# Side-chain swaps in a minibinder against a SnoaL-like protein

The target is a bacterial SnoaL-like domain-containing protein.

Target sequence: MSSEQFAYKPGTEAFFNIVMEGLKGEVDTDNYWEAVDENAVFEFMYNIPGFANKIEGRQAYMDWFAGYSAVLDSADGLRVYKDADKHAVILEYAVHGVVPSTGKKYDNNFCSIAILKNRKIVHWYDYMDTMAVMLSNTPEDKK

Starting minibinder: MSKEERRRKVREAAEEALEAMKKGGVDFSEEDAEELIDSALNYIDKISDLGEDQAEYLYYFVKAALYMMRVHAEKGDKKAAREWLELLKAL

A model of the two together, with the target as the first chain:
């Protein structure tokens, strides 16, 4: 699967770039999707009813991510922690954007844990601020 | 925003969410509806003793939760709508 299969907004590229920077030396590619194993599992370690908790497989996650990408304008604040024995990389970073349906600003802080096998991501865990999601996705009180 | 205005807006949001549940065929009892409204209004009463910035933040949290209940009911996601109802009953 090539990166040319999906066109993403510029903010999405900023997110991919920050993650690939964090994975430098741990994967054999500079392309995010090429670094993800075909059978990788993505878990969202937060519970907002109606939002996905777990996505199995690279393609399913790509399909899900296409909707999320519409929100993103930028990413920054990368901090990286690595555990060579467990082949884990922990990424702290912030994302910034605007929710199209509400027009509201969205800012969030993530802690993502990438589990690597054969120099590819095989499991991904996301922790983030659920209040930021809920508030940004809710229209204001105005008529 | 006054406590009375927050109570009014929260009651309206709760009633709108319950109506969406009814239209979406999401099961709930009259007791569920009463508990939801009572829980939300009691929550507004409790946060009125906090500083205005905290009260405003928590008011919008309740509004967002009620909105999530409504939109998932409208989308036909009965499980999510019920989960929001249960969370809101336990504020």

The structures and binding outcomes here are all computed, with no measurements behind them.

## M68F

M68, on binder helix 3, only grazes target F51, M134, N137 and T138. With phenylalanine there, the mutant is predicted to bind better and becomes the incumbent, the design that further swaps build on. The ring settles against target F51, M134 and N137, although binder A64 loses target M134. A rigid aromatic probably fills this largely hydrophobic patch better than flexible methionine.

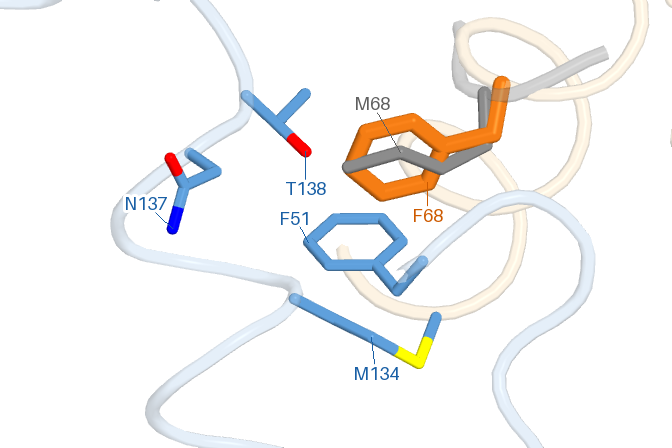
M68F near target F51, M134, N137 and T138, with the old side chain gray, the new one orange and target residues blue. Dashes in these pictures mark polar contacts in a single prediction; the discussion ignores those that don't recur across predictions.

## Y57L and Y67N

Both tyrosines sit on helix 3, Y57 against target M131 and L135, and Y67 against target T138 and P139. Computed binding drops sharply, so the incumbent stays. No reliable bound arrangement emerges. Losing the broad rings may remove too much contact surface, but neither swap can be blamed alone.

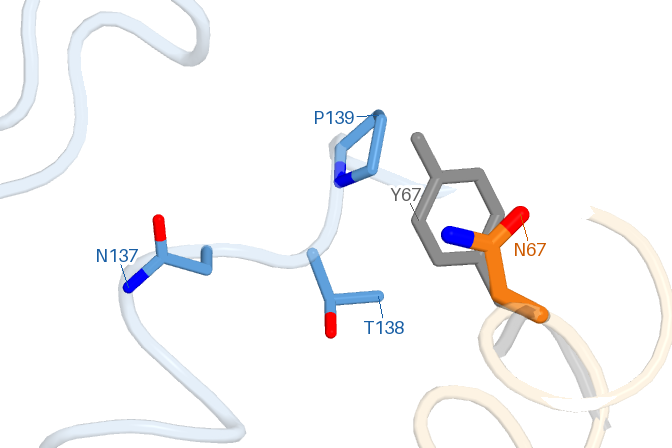
Y67N, overlaid on the earlier pose, with target N137, T138 and P139.

## H72L and W84Y

Binder H72 touches target G50. W84, on helix 4, lies against target I48, P49 and M134 and hydrogen-bonds to the P49 backbone. The pair comes out behind in the prediction.

L72 still meets G50, and Y84 keeps both interactions with P49 but misses I48 and M134. Elsewhere, binder F61 loses M134 and L87 loses P49, while Y60 gains a hydrogen bond to target D141. The smaller ring at 84 is a plausible cause, though it is not isolated.

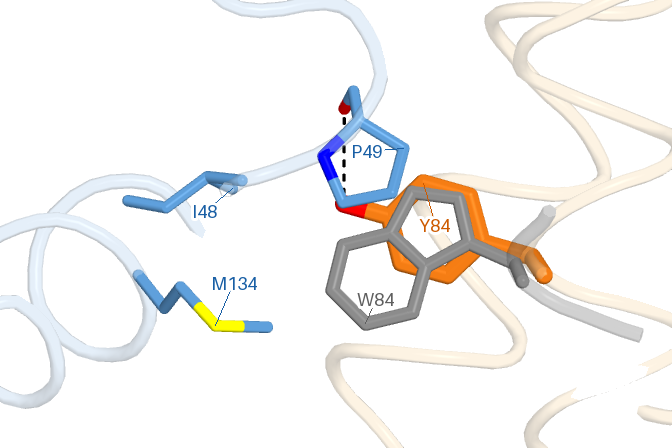
W84Y beside target I48, P49 and M134.

## F61Y and A80L

F61 on helix 3 rests on target M131 and M134, and A80 on helix 4 meets target P49. Together these swaps are predicted to diminish binding. Y61 keeps the same partners, while L80 extends to target G50, which binder H72 stops touching. The leucine may be crowding that loop.

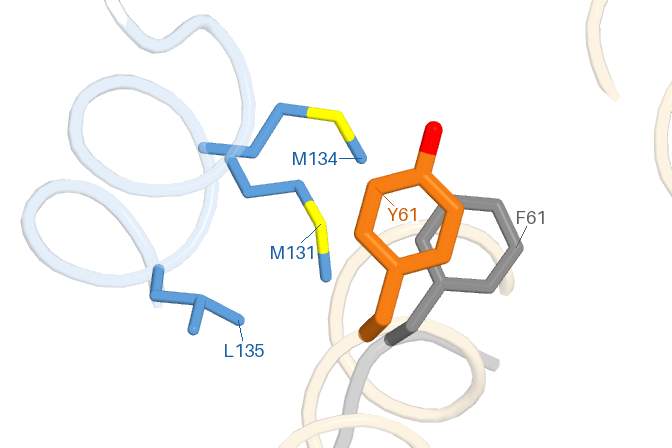
F61Y with target M131, M134 and L135.

## H72M and L87I

H72 on helix 3 and L87 on helix 4 contact the same target loop, at G50 and P49 respectively. Computed binding goes up, and both swaps join the incumbent. M72 reaches target F51 as well as G50, and I87 stays on P49. Wider hydrophobic coverage of the loop could explain the gain, though either swap may contribute.

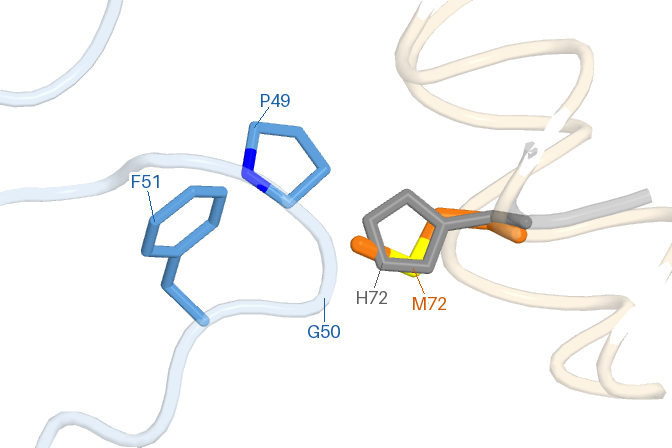
H72M next to target P49, G50 and F51.

## Y59V

Y59, on helix 3, hydrogen-bonds to target D141. The valine mutant is predicted to bind worse. V59 has no lasting contact, and binder Y60 does not make up for it by touching target L135 and bonding to target K104 and the T138 backbone. The lost hydrogen bond may matter, as may valine's poor fit in helices.

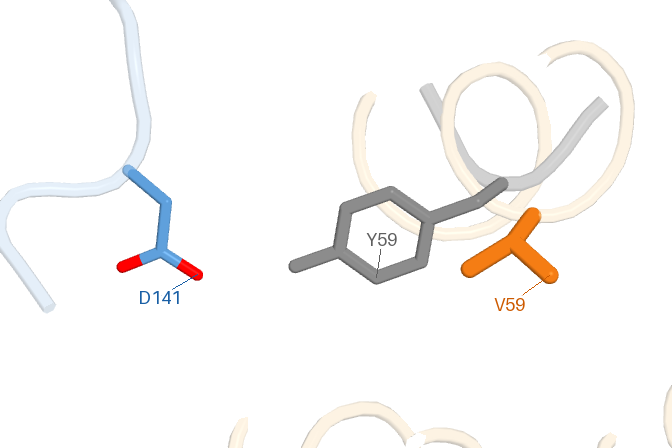
Y59V and target D141.

## K9R and Y60E

K9 on helix 1 hydrogen-bonds to the backbone of target K142, while Y60 on helix 3 just brushes target L135 and D141. This mutant comes out ahead in the prediction and takes over as incumbent. R9 lies against D141 and forms a salt bridge with it, whereas E60 merely skims L135. The new charge pair seems the likelier reason, but the swaps arrive together.

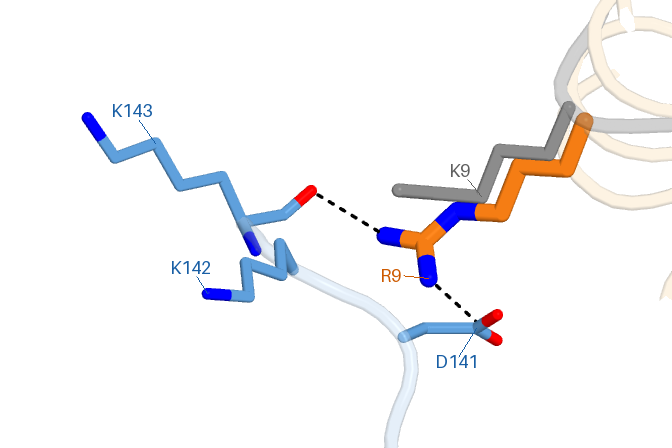
K9R near target D141, K142 and K143.

## A64F and F68M

On helix 3, A64 touches target T138, and F68 covers target F51, M134 and N137. Moving the ring from 68 to 64 sends computed binding down.

F64 reaches target I48, F51, M134, N137 and T138, and the gains elsewhere include a salt bridge from binder E60 to target K104. However, M68 holds only F51, and binder Y67, M72 and W84 lose T138, F51 and M134 respectively. The new ring seems to win its contacts at its neighbors' expense.

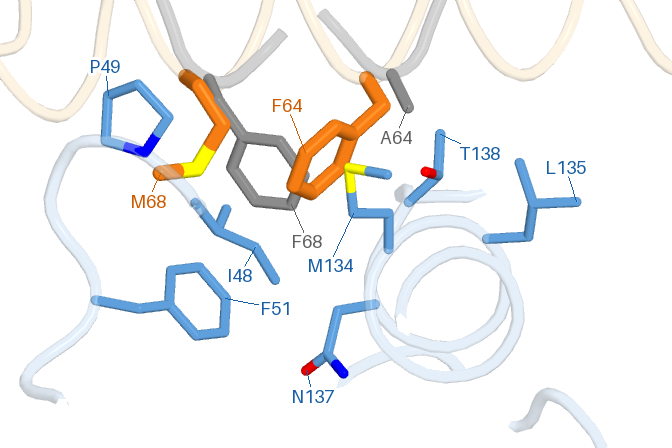
A64F and F68M among target I48, P49, F51, M134, L135, N137 and T138.

## F61Y

This time binder F61, lying on target M131 and M134, changes alone. Predicted binding is essentially unchanged, and the incumbent keeps F61. Y61 touches both methionines, so the hydroxyl appears tolerated. That points to A80L, or the combination, as the trouble in the earlier pair.

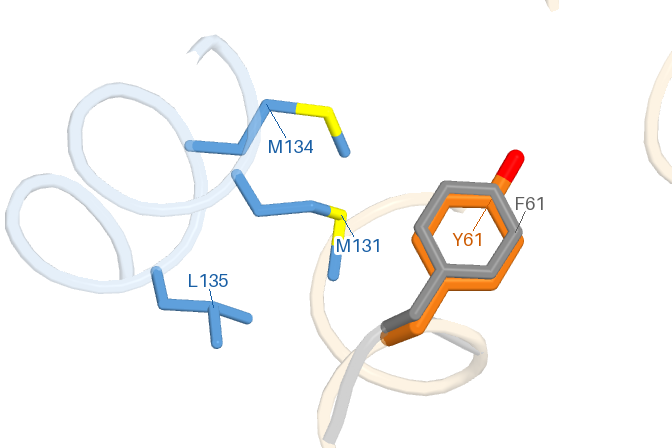
F61Y alone, beside target M131, M134 and L135.

## W84M

Binder W84 spans target I48, P49 and M134 and hydrogen-bonds to the P49 backbone. With methionine, the design is predicted to bind far worse. It cannot be placed on the target with confidence. Methionine has neither the flat indole surface nor its NH donor, which suggests that hydrophobicity alone is not enough here.

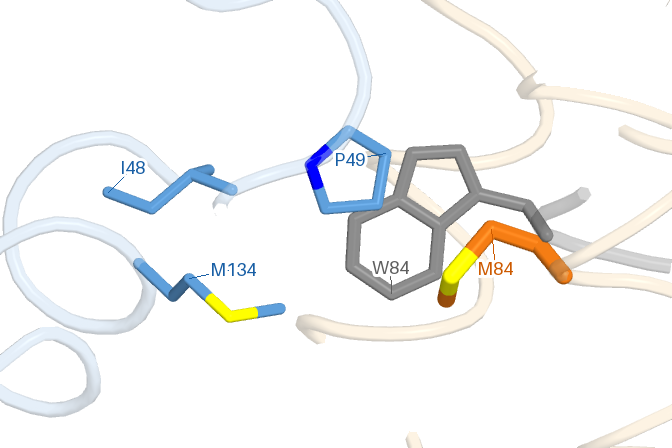
W84M with target I48, P49 and M134.

## K46R

K46, on binder helix 2, has no persistent contact with the target. The prediction comes out about level, and the swap is not kept. R46 finds no partner either, so this looks like an exchange of like charges away from the interface.

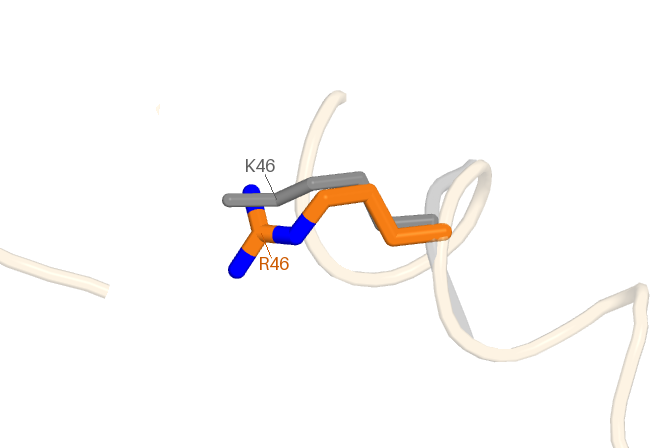
K46R, with no target residue near enough to draw.

## E83I and W84M

On helix 4, E83 leans on target P49, next to W84 and its hold on target I48, P49 and M134. The double swap falls far behind in the prediction. There is no trustworthy complex to inspect. Since W84M does the same alone, this says little about E83I.

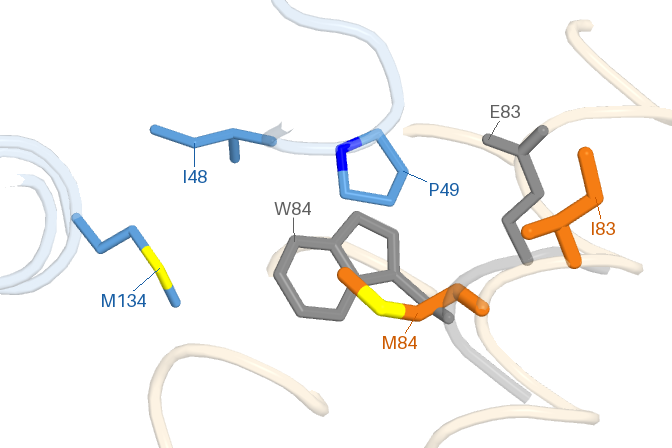
W84M and E83I, overlaid on the earlier pose, with target I48, P49 and M134.

## Y59W

Binder Y59 offers its hydroxyl to target D141. Tryptophan leaves computed binding about where it was, and Y59 stays. W59 makes no stable target contact, so the hydrogen bond appears dispensable. Valine's deficit may instead reflect the loss of a large aromatic, though the contacts do not show why that would matter.

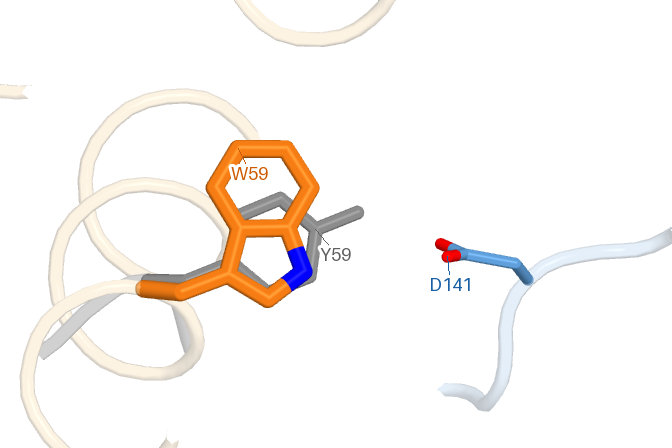
Y59W and target D141.

## Y59L and E60Q

These helix 3 neighbors play different roles: Y59 bonds to target D141, while E60 hardly reaches target L135. Swapping both is predicted to diminish binding. L59 loses touch with the target, and Q60 remains marginal. This fits an aromatic preference at 59, but removing the charge at 60 could also contribute.

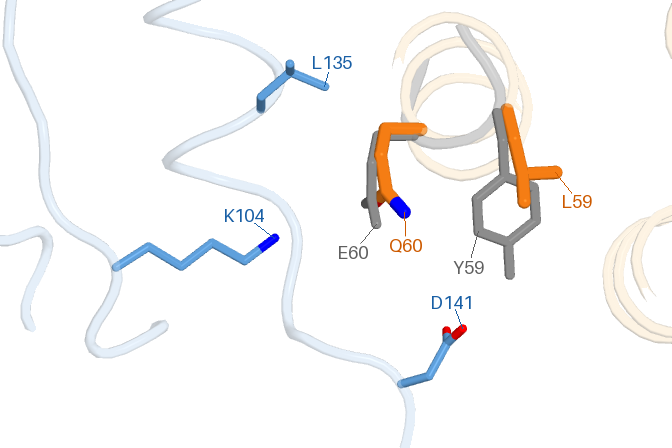
E60Q and Y59L near target K104, L135 and D141.

## Y57A and K63H

On helix 3, Y57 covers target M131 and L135, and K63 forms a salt bridge with target D141. Computed binding goes down. A57 no longer reaches the target, while H63 touches D141 and hydrogen-bonds to it. The lost hydrophobic cover, the lost charge pair or both could be responsible.

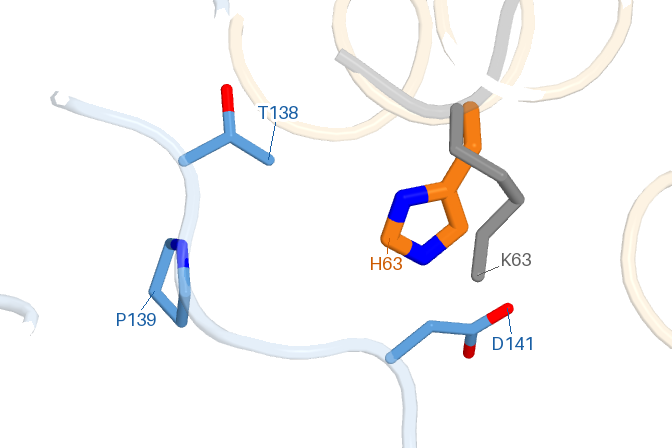
K63H beside target T138, P139 and D141.

## A64P and E83V

Binder A64 sits against target T138, and binder E83 against target P49. The mutant is predicted to bind worse. V83 retains P49 and P64 adds target M134, but binder Y57 leaves target M131 and L135, and F61 leaves M134. Binder K63 also ends up near the like-charged target K104. Proline may distort helix 3, although its effect is not separated from valine's.

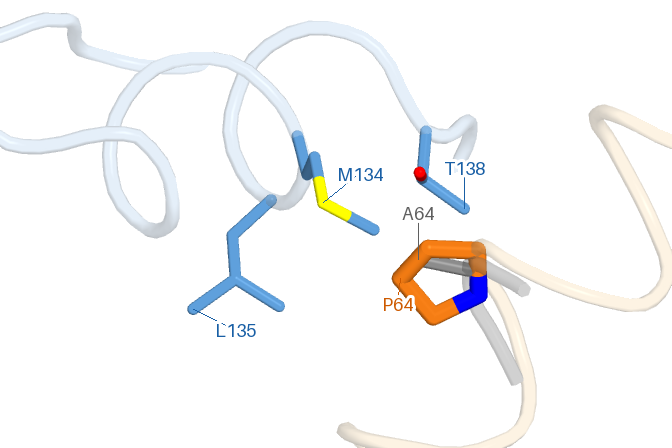
A64P with target M134, L135 and T138.

## R9K and A64G

Binder R9 pairs with target D141, and binder A64 contacts target T138. Predicted binding holds roughly steady, and neither swap is adopted. K9 returns to the backbone of target K142, while G64 only grazes target M134 and T138. Unless the swaps offset each other, the R9 salt bridge matters less than the K9R and Y60E mutant suggests.

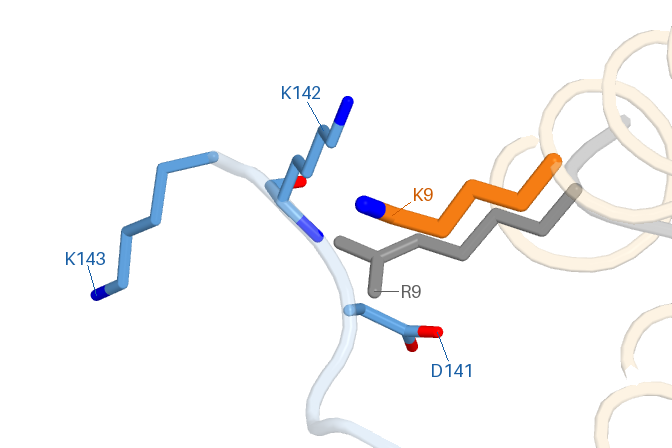
R9K near target D141, K142 and K143.

## Y57V and A64I

Along helix 3, Y57 lies over target M131 and L135, and A64 abuts target T138. These swaps are predicted to diminish binding severely. V57 has no lasting contact, and I64 meets L135 instead of T138. Binder R9 and Y59 lose their bonds to target D141, and F61 loses target M134. Removing a ring while adding bulk at 64 plausibly shifts the helix, and both new residues are beta-branched, which helices tend to disfavor.

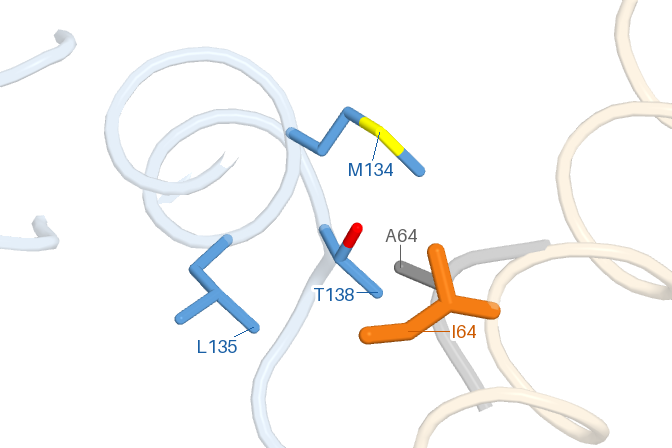
A64I beside target M134, L135 and T138.

## M68F, H72M, L87I, K9R and Y60E together

The best design overall carries these five swaps. It is predicted to bind far better than the start, with a confidently modelled interface.

Final sequence: MSKEERRRRVREAAEEALEAMKKGGVDFSEEDAEELIDSALNYIDKISDLGEDQAEYLYEFVKAALYFMRVMAEKGDKKAAREWLEILKAL

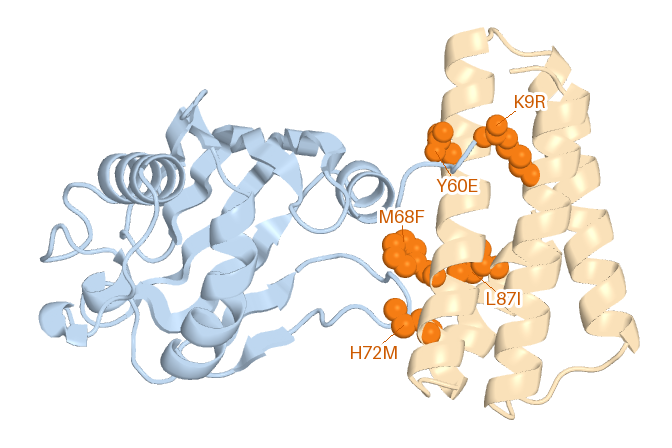
The final complex, with the target pale blue, the binder pale orange and side chains that differ from the start as orange spheres.

The predictions favor a binder that covers the target's I48 to F51 loop and its M131 to N137 helical stretch with aromatic and hydrophobic side chains. The clearest evidence is for binder W84, which bridges both regions and bonds to the loop backbone, and F68, which spans target F51 and M134. Paired swaps give less direct support for binder Y57 over target M131 and L135, Y67 over T138 and P139, and M72 with I87 along the loop. Binder position 61 accepts phenylalanine or tyrosine.

Around target D141, the favored design places positive residues at 9 and 63, though no single salt bridge is shown to be essential. Position 59 does best with a large aromatic.

The predictions argue against shrinking W84, stripping the interface tyrosines of their rings, or putting bulk or proline at 64. Keeping 80 small also looks safer, although the evidence at both 64 and 80 comes only from paired swaps. On this target, extra contacts at one position tend not to pay when neighboring residues lose theirs.